# Mutating a minibinder against a YceI-like protein

The target is a lipid/polyisoprenoid-binding YceI-like domain-containing protein from unclassified Flavobacteriales.

Target sequence: MKALFISIIIILFGLHSQAQDVYRTQNGNMVVTTISADTVLKITTKELLVLLNYQNAKFEIKMDKSTFYTGNDSLDKKLKLMKYEIIEFNGKLDLEYINTNGHPPLDFQVEGILSTNDNIITGTGHLEHISNRGAYSCLLTLKFNIKKDDLGLNLEGLNLKNDIQIEIVQIVLNKAEDQ

Starting sequence of the 72-residue binder: SKEEIEMYKKMLAILAAMLKVLKQRLRALKKSGASEEAKETVRTMIRTLENMYADIKNMLEEAEEEYEEENQ

A model of the two together, with the target as the first chain:
Amino acid sequence: MKALFISIIIILFGLHSQAQDVYRTQNGNMVVTTISADTVLKITTKELLVLLNYQNAKFEIKMDKSTFYTGNDSLDKKLKLMKYEIIEFNGKLDLEYINTNGHPPLDFQVEGILSTNDNIITGTGHLEHISNRGAYSCLLTLKFNIKKDDLGLNLEGLNLKNDIQIEIVQIVLNKAEDQ
Amino acid sequence: SKEEIEMYKKMLAILAAMLKVLKQRLRALKKSGASEEAKETVRTMIRTLENMYADIKNMLEEAEEEYEEENQ
Repeated sequence: MKALFISIIIILFGLHSQAQDVYRTQNGNMVVTTISADTVLKITTKELLVLLNYQNAKFEIKMDKSTFYTGNDSLDKKLKLMKYEIIEFNGKLDLEYINTNGHPPLDFQVEGILSTNDNIITGTGHLEHISNRGAYSCLLTLKFNIKKDDLGLNLEGLNLKNDIQIEIVQIVLNKAEDQ
Repeated sequence: SKEEIEMYKKMLAILAAMLKVLKQRLRALKKSGASEEAKETVRTMIRTLENMYADIKNMLEEAEEEYEEENQ
């Protein structure tokens, strides 16, 4: 009797846990701004994988180096050779959760680790929840200021300044259940 | 109506401000090592206001649609 009730409770909690409120995209935009030889250099990608879990505010970015673009033919050829060199960011927003039913625009801090090293990096962001006739999405903006070695884009032959800025501007994440 | 739309917008702004303060208070309680009961009290207030925000947001969207239909 008691074992059956405990098993039923565990099954119900398991079913609830499988209903995750994950928002994601595979086509996120990111801009890395730095200085090379006293000239502003912008490195971009349009194939950023981003995951945001509303239930626990955990955040994940995956970056394929081969998708980065600089506009410089020599650099871009080198980047294309880095296929499957994935940089991962795993972090958490300074929120316990995000309300799936709706929330006001949120400003937040995010903290986490890049796969390139063990250093904790922090950023700031803005999140807007969008509901359109039962389809849920969110609009996410992020900004990080990090050291060039943290990112792991080793483009030798460039004299990059140590401080770089990363921006993810107004990317749309869709609720995963719609996929 | 236009008056109804403005009322909803004001209510949403007030709820957003209250939620910001409550979330800051919850962070402070966590840093100070407050009891789980104290933290849960604030969490309950946050959840209540978030649900009100979502409800009023839906009411605003409905009122905006009705206003557009009447004034097209």

All structures and outcomes here are computed rather than measured, so they are plausible but unverified predictions.

## Trial 1: N58H

The starting binder has no reliable placement on the target, so Asn58, on its second helix, has no assignable partner. What does histidine do here?

Predicted binding is essentially unchanged, and the placement stays uncertain. The starting design remains the incumbent, the best so far and the basis for the next trial.

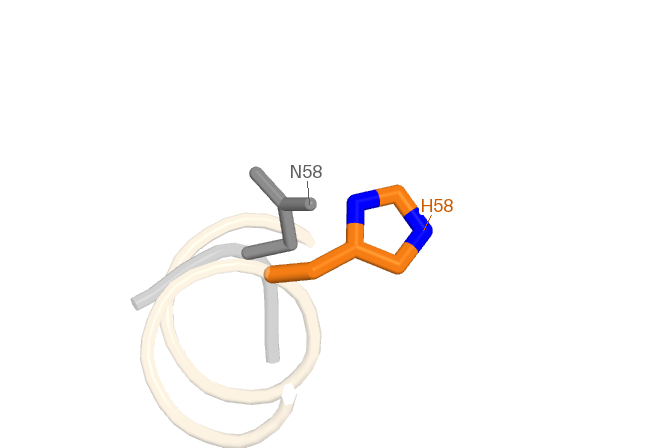
N58H, with the old side chain gray and the new one orange; target residues, blue in close-ups, are too distant to appear. Dashes in these pictures mark polar contacts in a single prediction; the text follows the consensus of the predictions, so the two can differ.

## Trial 2: L26Y and E65Q

Neither Leu26 on binder helix 1 nor Glu65 on helix 2 has a defined contact. How do tyrosine and glutamine fare?

The pair is computed to be unfavorable and is dropped. Without a trustworthy pose, no contact can explain why.

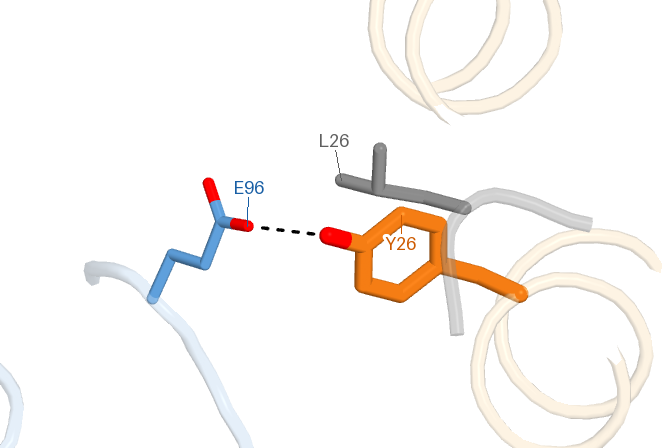
L26Y beside target Glu96.

## Trial 3: K57L

Lys57 on binder helix 2 also lacks a known partner. What follows from exchanging its charge for leucine?

The mutation is predicted to improve binding and enters the incumbent. A defined pose emerges, with Leu57 against target His129. A hydrophobic side chain may suit that ring better than a flexible, charged one.

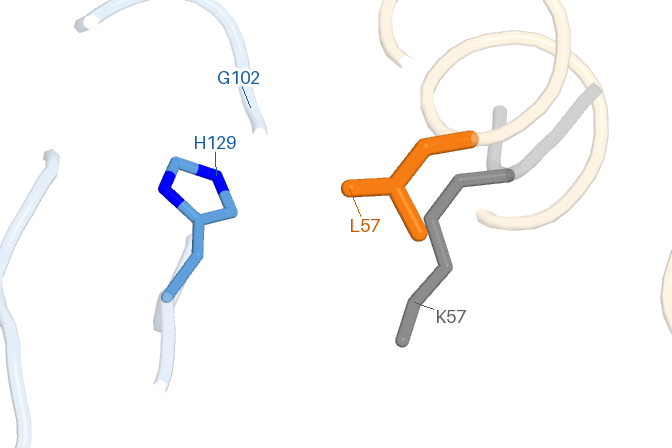
K57L with target Gly102 and His129.

## Trial 4: L19F and Y53Q

Binder Leu19 (helix 1) and Tyr53 (helix 2) both rest on Pro104 in a target loop, and the tyrosine also meets neighboring His103. What if the first gains a ring and the second loses one?

This is expected to reduce affinity greatly, and the incumbent stands. The binder can no longer be placed reliably. Phenylalanine may crowd the proline, or glutamine may fail to replace the flat aromatic surface.

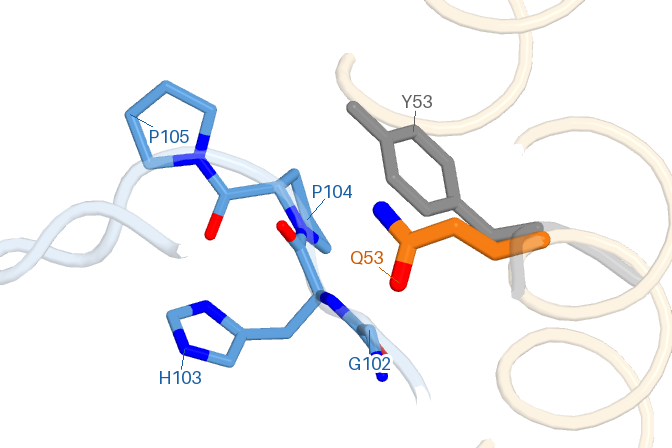
Y53Q, overlaid on the earlier pose, with target Gly102, His103, Pro104 and Pro105.

## Trial 5: E50D

Glu50 on binder helix 2 lies against target Tyr97 and hydrogen-bonds to it. Does the acid's length matter?

Shortening it is computed to be favorable, so E50D is carried forward. Asp50 keeps that bond and adds a backbone hydrogen bond with target Asn99. Binder Arg27 also gains a salt bridge to target Asp94, and binder Lys30 meets target Glu96. The shorter acid probably lets both helices settle against the loop.

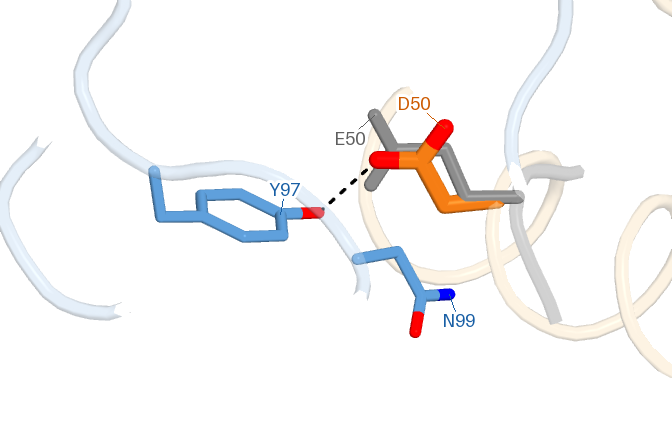
E50D with target Tyr97 and Asn99.

## Trial 6: Y53W and E61H

Binder Tyr53 covers target His103 and Pro104, while Glu61, further along helix 2, hydrogen-bonds to target Ser131. What do tryptophan and histidine bring?

They are predicted to impair binding severely and are discarded. Trp53 additionally reaches target Gly102, but binder Ala54 loses that contact, and His61 only grazes Ser131. Either the lost hydrogen bond or the bulkier ring could be responsible.

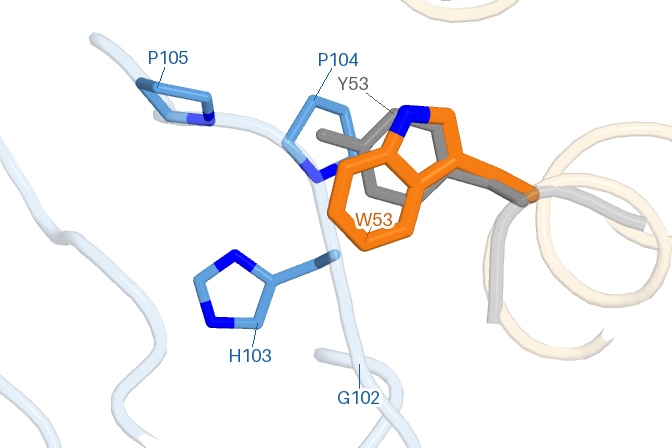
Y53W with target Gly102, His103, Pro104 and Pro105.

## Trial 7: L57I and E65A

Binder Leu57 now only brushes target Gly102, His103 and His129, and binder Glu65 has no lasting partner. How do isoleucine and alanine compare?

The incumbent stays, as the pair is expected to reduce affinity. Neither new residue holds a target contact. Isoleucine branches next to the backbone, which may suit both the helix and this surface less well.

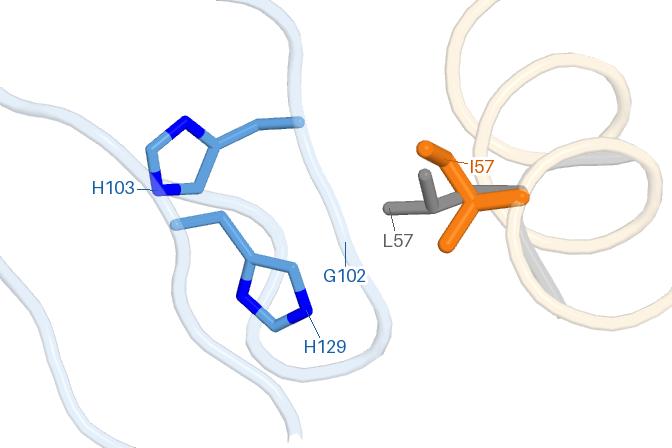
L57I with target Gly102, His103 and Hisundefined129.

## Trial 8: R43N

Arg43 on binder helix 2 lies along target Glu96 and forms a salt bridge with it. What happens with asparagine?

The change is computed to be unfavorable and is not kept. Asn43 scarcely reaches Glu96, and binder Lys30 loses its contact there too. Arginine's length and positive charge both seem useful beside this acid.

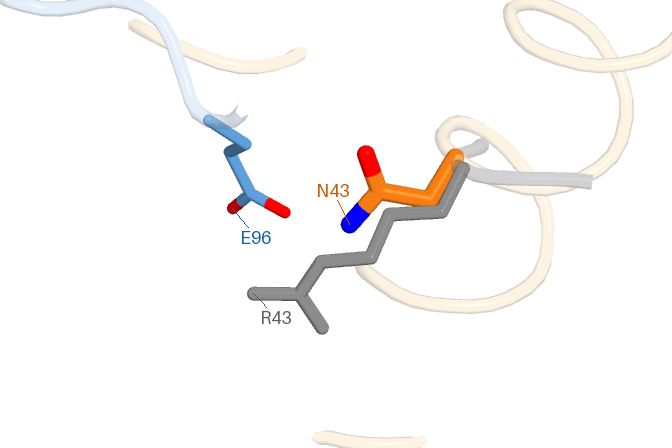
R43N with target Glu96.

## Trial 9: A16V and A54Q

Binder Ala16 (helix 1) touches target Pro104, and binder Ala54 (helix 2) sits against target Asn101 and Gly102. What does enlarging both do?

It is predicted to impair binding sharply, so both alanines stay. No dependable pose remains. One or both sites probably have little room beyond a methyl group.

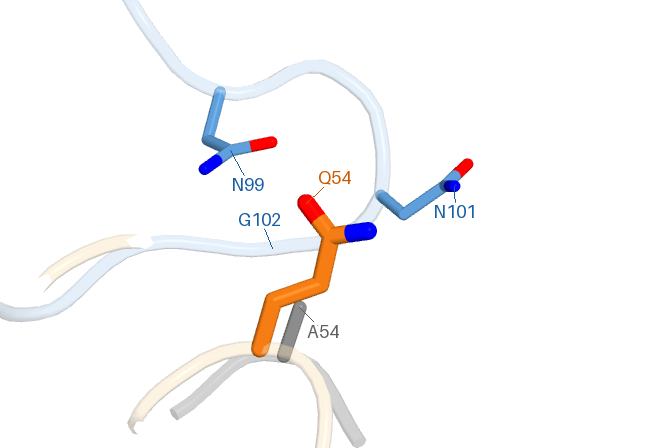
A54Q with target Asn99, Asn101 and Gly102.

## Trial 10: L19I and L26V

On binder helix 1, Leu19 contacts target Pro104 and Leu26 skims target Glu96. How do two β-branched replacements fare?

They are computed to be strongly unfavorable and are rejected. Ile19 hardly meets the proline, and Val26 has no stable contact. Binder Ala16, Arg27 and Lys30 also lose their interactions with target Pro104, Asp94 and Glu96, respectively, suggesting that the whole helix sits less snugly.

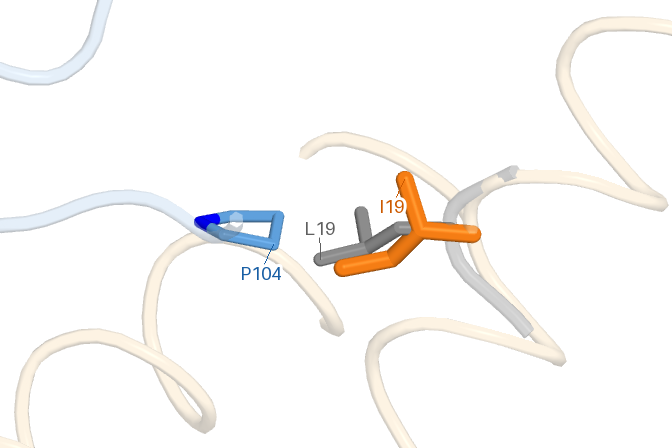
L19I with target Pro104.

## Trial 11: R27Y and R47I

Binder Arg27 (helix 1) pairs with target Asp94, and binder Arg47 (helix 2) leans on target Tyr97. What if both become uncharged?

The exchange is expected to reduce affinity, and the arginines remain. Ile47 still meets Tyr97, but Tyr27 finds no steady partner. The missing salt bridge is the likelier cause, though it is not tested alone.

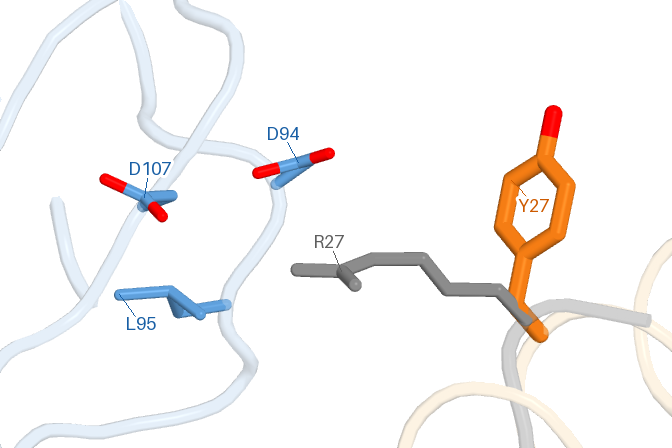
R27Y with target Asp94, Leu95 and Asp107.

## Trial 12: E65R

Binder Glu65 makes no persistent target contact. Does reversing its charge matter?

Computed binding is about the same, and the incumbent holds. Arg65 comes near the like-charged target Arg133, but any repulsion appears to matter little at this peripheral site.

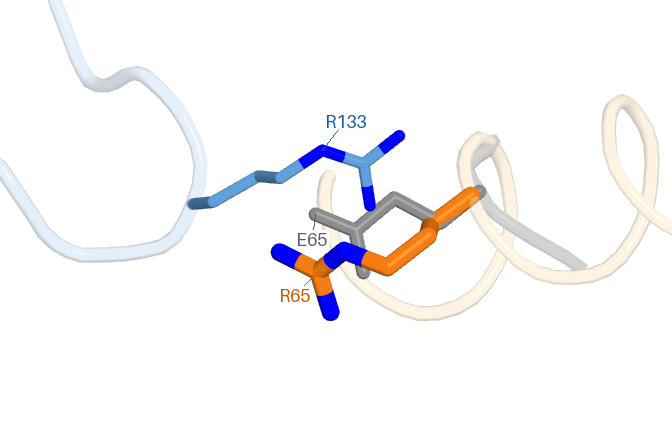
E65R with target Arg133.

## Trial 13: A54K

Binder Ala54 contacts target Asn101 and Gly102. What is the effect of lysine here?

This single mutation is predicted to impair binding greatly and is discarded. As with the variant containing Gln54, the pose becomes uncertain. A long side chain probably cannot fit where the helix approaches the target loop so closely.

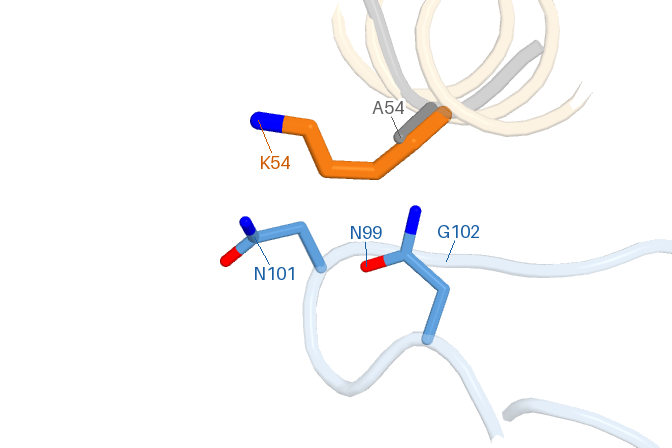
A54K, overlaid on the earlier pose, with target Asn99, Asn101 and Gly102.

## Trial 14: L26I and R27A

Binder Leu26 lightly touches target Glu96, while binder Arg27 bridges to target Asp94. What comes of isoleucine and alanine?

Together they are computed to be unfavorable, and neither is kept. Both positions lose touch with the target, although binder Leu57 gains packing against target Gly102. The salt bridge again looks valuable, but the accompanying mutation may share the blame.

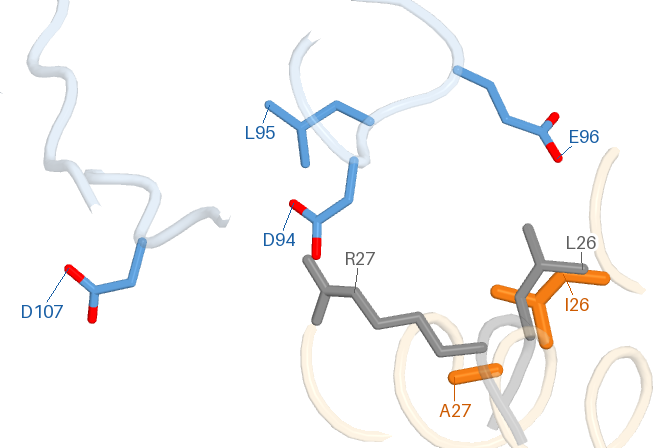
R27A and L26I with target Asp94, Leu95, Glu96 and Asp107.

## Trial 15: L19Y

Binder Leu19 rests on target Pro104. How does tyrosine compare?

It is expected to reduce affinity, so leucine stays. Tyr19 touches both Pro104 and target Leu106, and binder Asp50 gains packing against target Tyr97, yet binder Ala54 loses target Gly102. The ring may shift the fit along the loop in a way that extra contacts cannot repay.

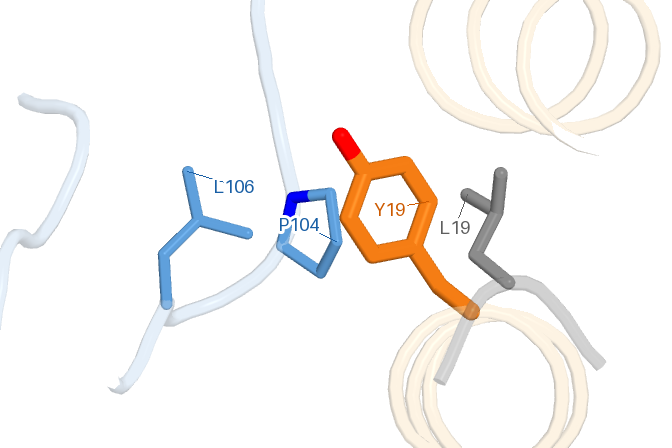
L19Y with target Pro104 and Leu106.

## Trial 16: N51Q and N58H

On binder helix 2, Asn51 grazes target Asn99, and Asn58 grazes target Asn101 and Tyr136. What does replacing both asparagines do?

The pair is predicted to improve binding and joins the incumbent. Gln51 still only brushes Asn99, His58 has no stable partner, and binder Ala54 loses target Gly102, so the contacts do not explain the gain. N58H alone is neutral in trial 1, but that design lacks a reliable pose, so N51Q cannot simply take the credit.

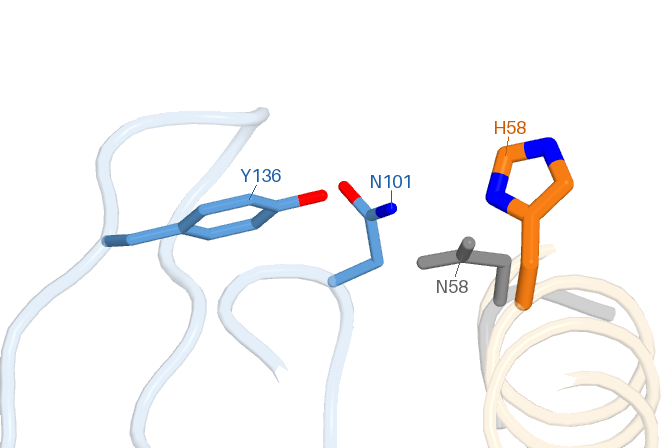
N58H with target Asn101 and Tyr136.

## Trial 17: Q24N and E65I

Neither Gln24 on binder helix 1 nor Glu65 on helix 2 consistently touches the target. Do asparagine and isoleucine make a difference?

They are expected to enhance affinity, and both are adopted. Neither makes a lasting target contact, which leaves the gain unexplained.

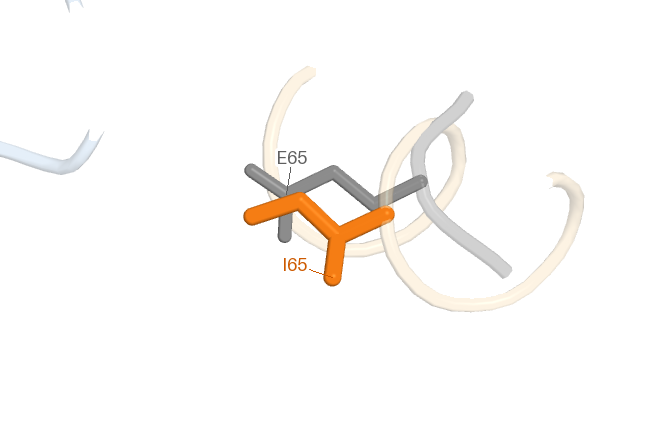
E65I, with no target residue near enough to be drawn.

## The design with Q24N, E50D, N51Q, K57L, N58H and E65I

This incumbent is the best overall. Its interface is modelled with confidence, and its mutations together are predicted to improve binding greatly over the start.

Final sequence: SKEEIEMYKKMLAILAAMLKVLKNRLRALKKSGASEEAKETVRTMIRTLDQMYADILHMLEEAEIEYEEENQ

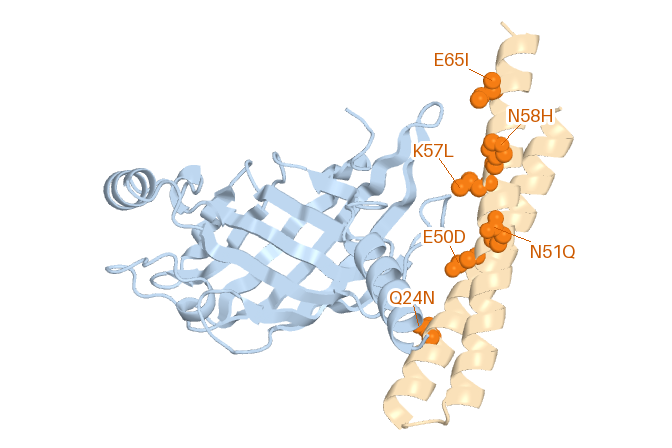
The final complex, with the target pale blue, the binder pale orange and side chains that differ from the start as orange spheres.

The predictions favor a binder whose helices both engage the target loop from Asp94 to Pro104. Its acidic end calls for long, positive side chains. Binder Arg27 forms a salt bridge with target Asp94 and hydrogen-bonds to the target backbone at Asp94 and Asp107. Binder Lys30 and Arg43 pair with target Glu96, against which binder Leu26 also rests. In the middle, the short acid of binder Asp50 is preferred to glutamate beside target Tyr97 and Asn99.

The other end favors closely fitted packing. Binder Ala16, Leu19 and Tyr53 gather around target Pro104, with the tyrosine also covering target His103, and the small binder Ala54 sits against target Asn101. Leucine is favored over lysine at binder position 57, although it is not among the final design's main contacts.

The predictions argue against long side chains at binder position 54, aromatic rings at 19, and removing the arginines at 27 or 43. Replacing Tyr53 or Glu61, or putting β-branched residues at 16, 19, 26 or 57, also looks risky. For these last changes, as for Arg27, the evidence comes only from paired mutations.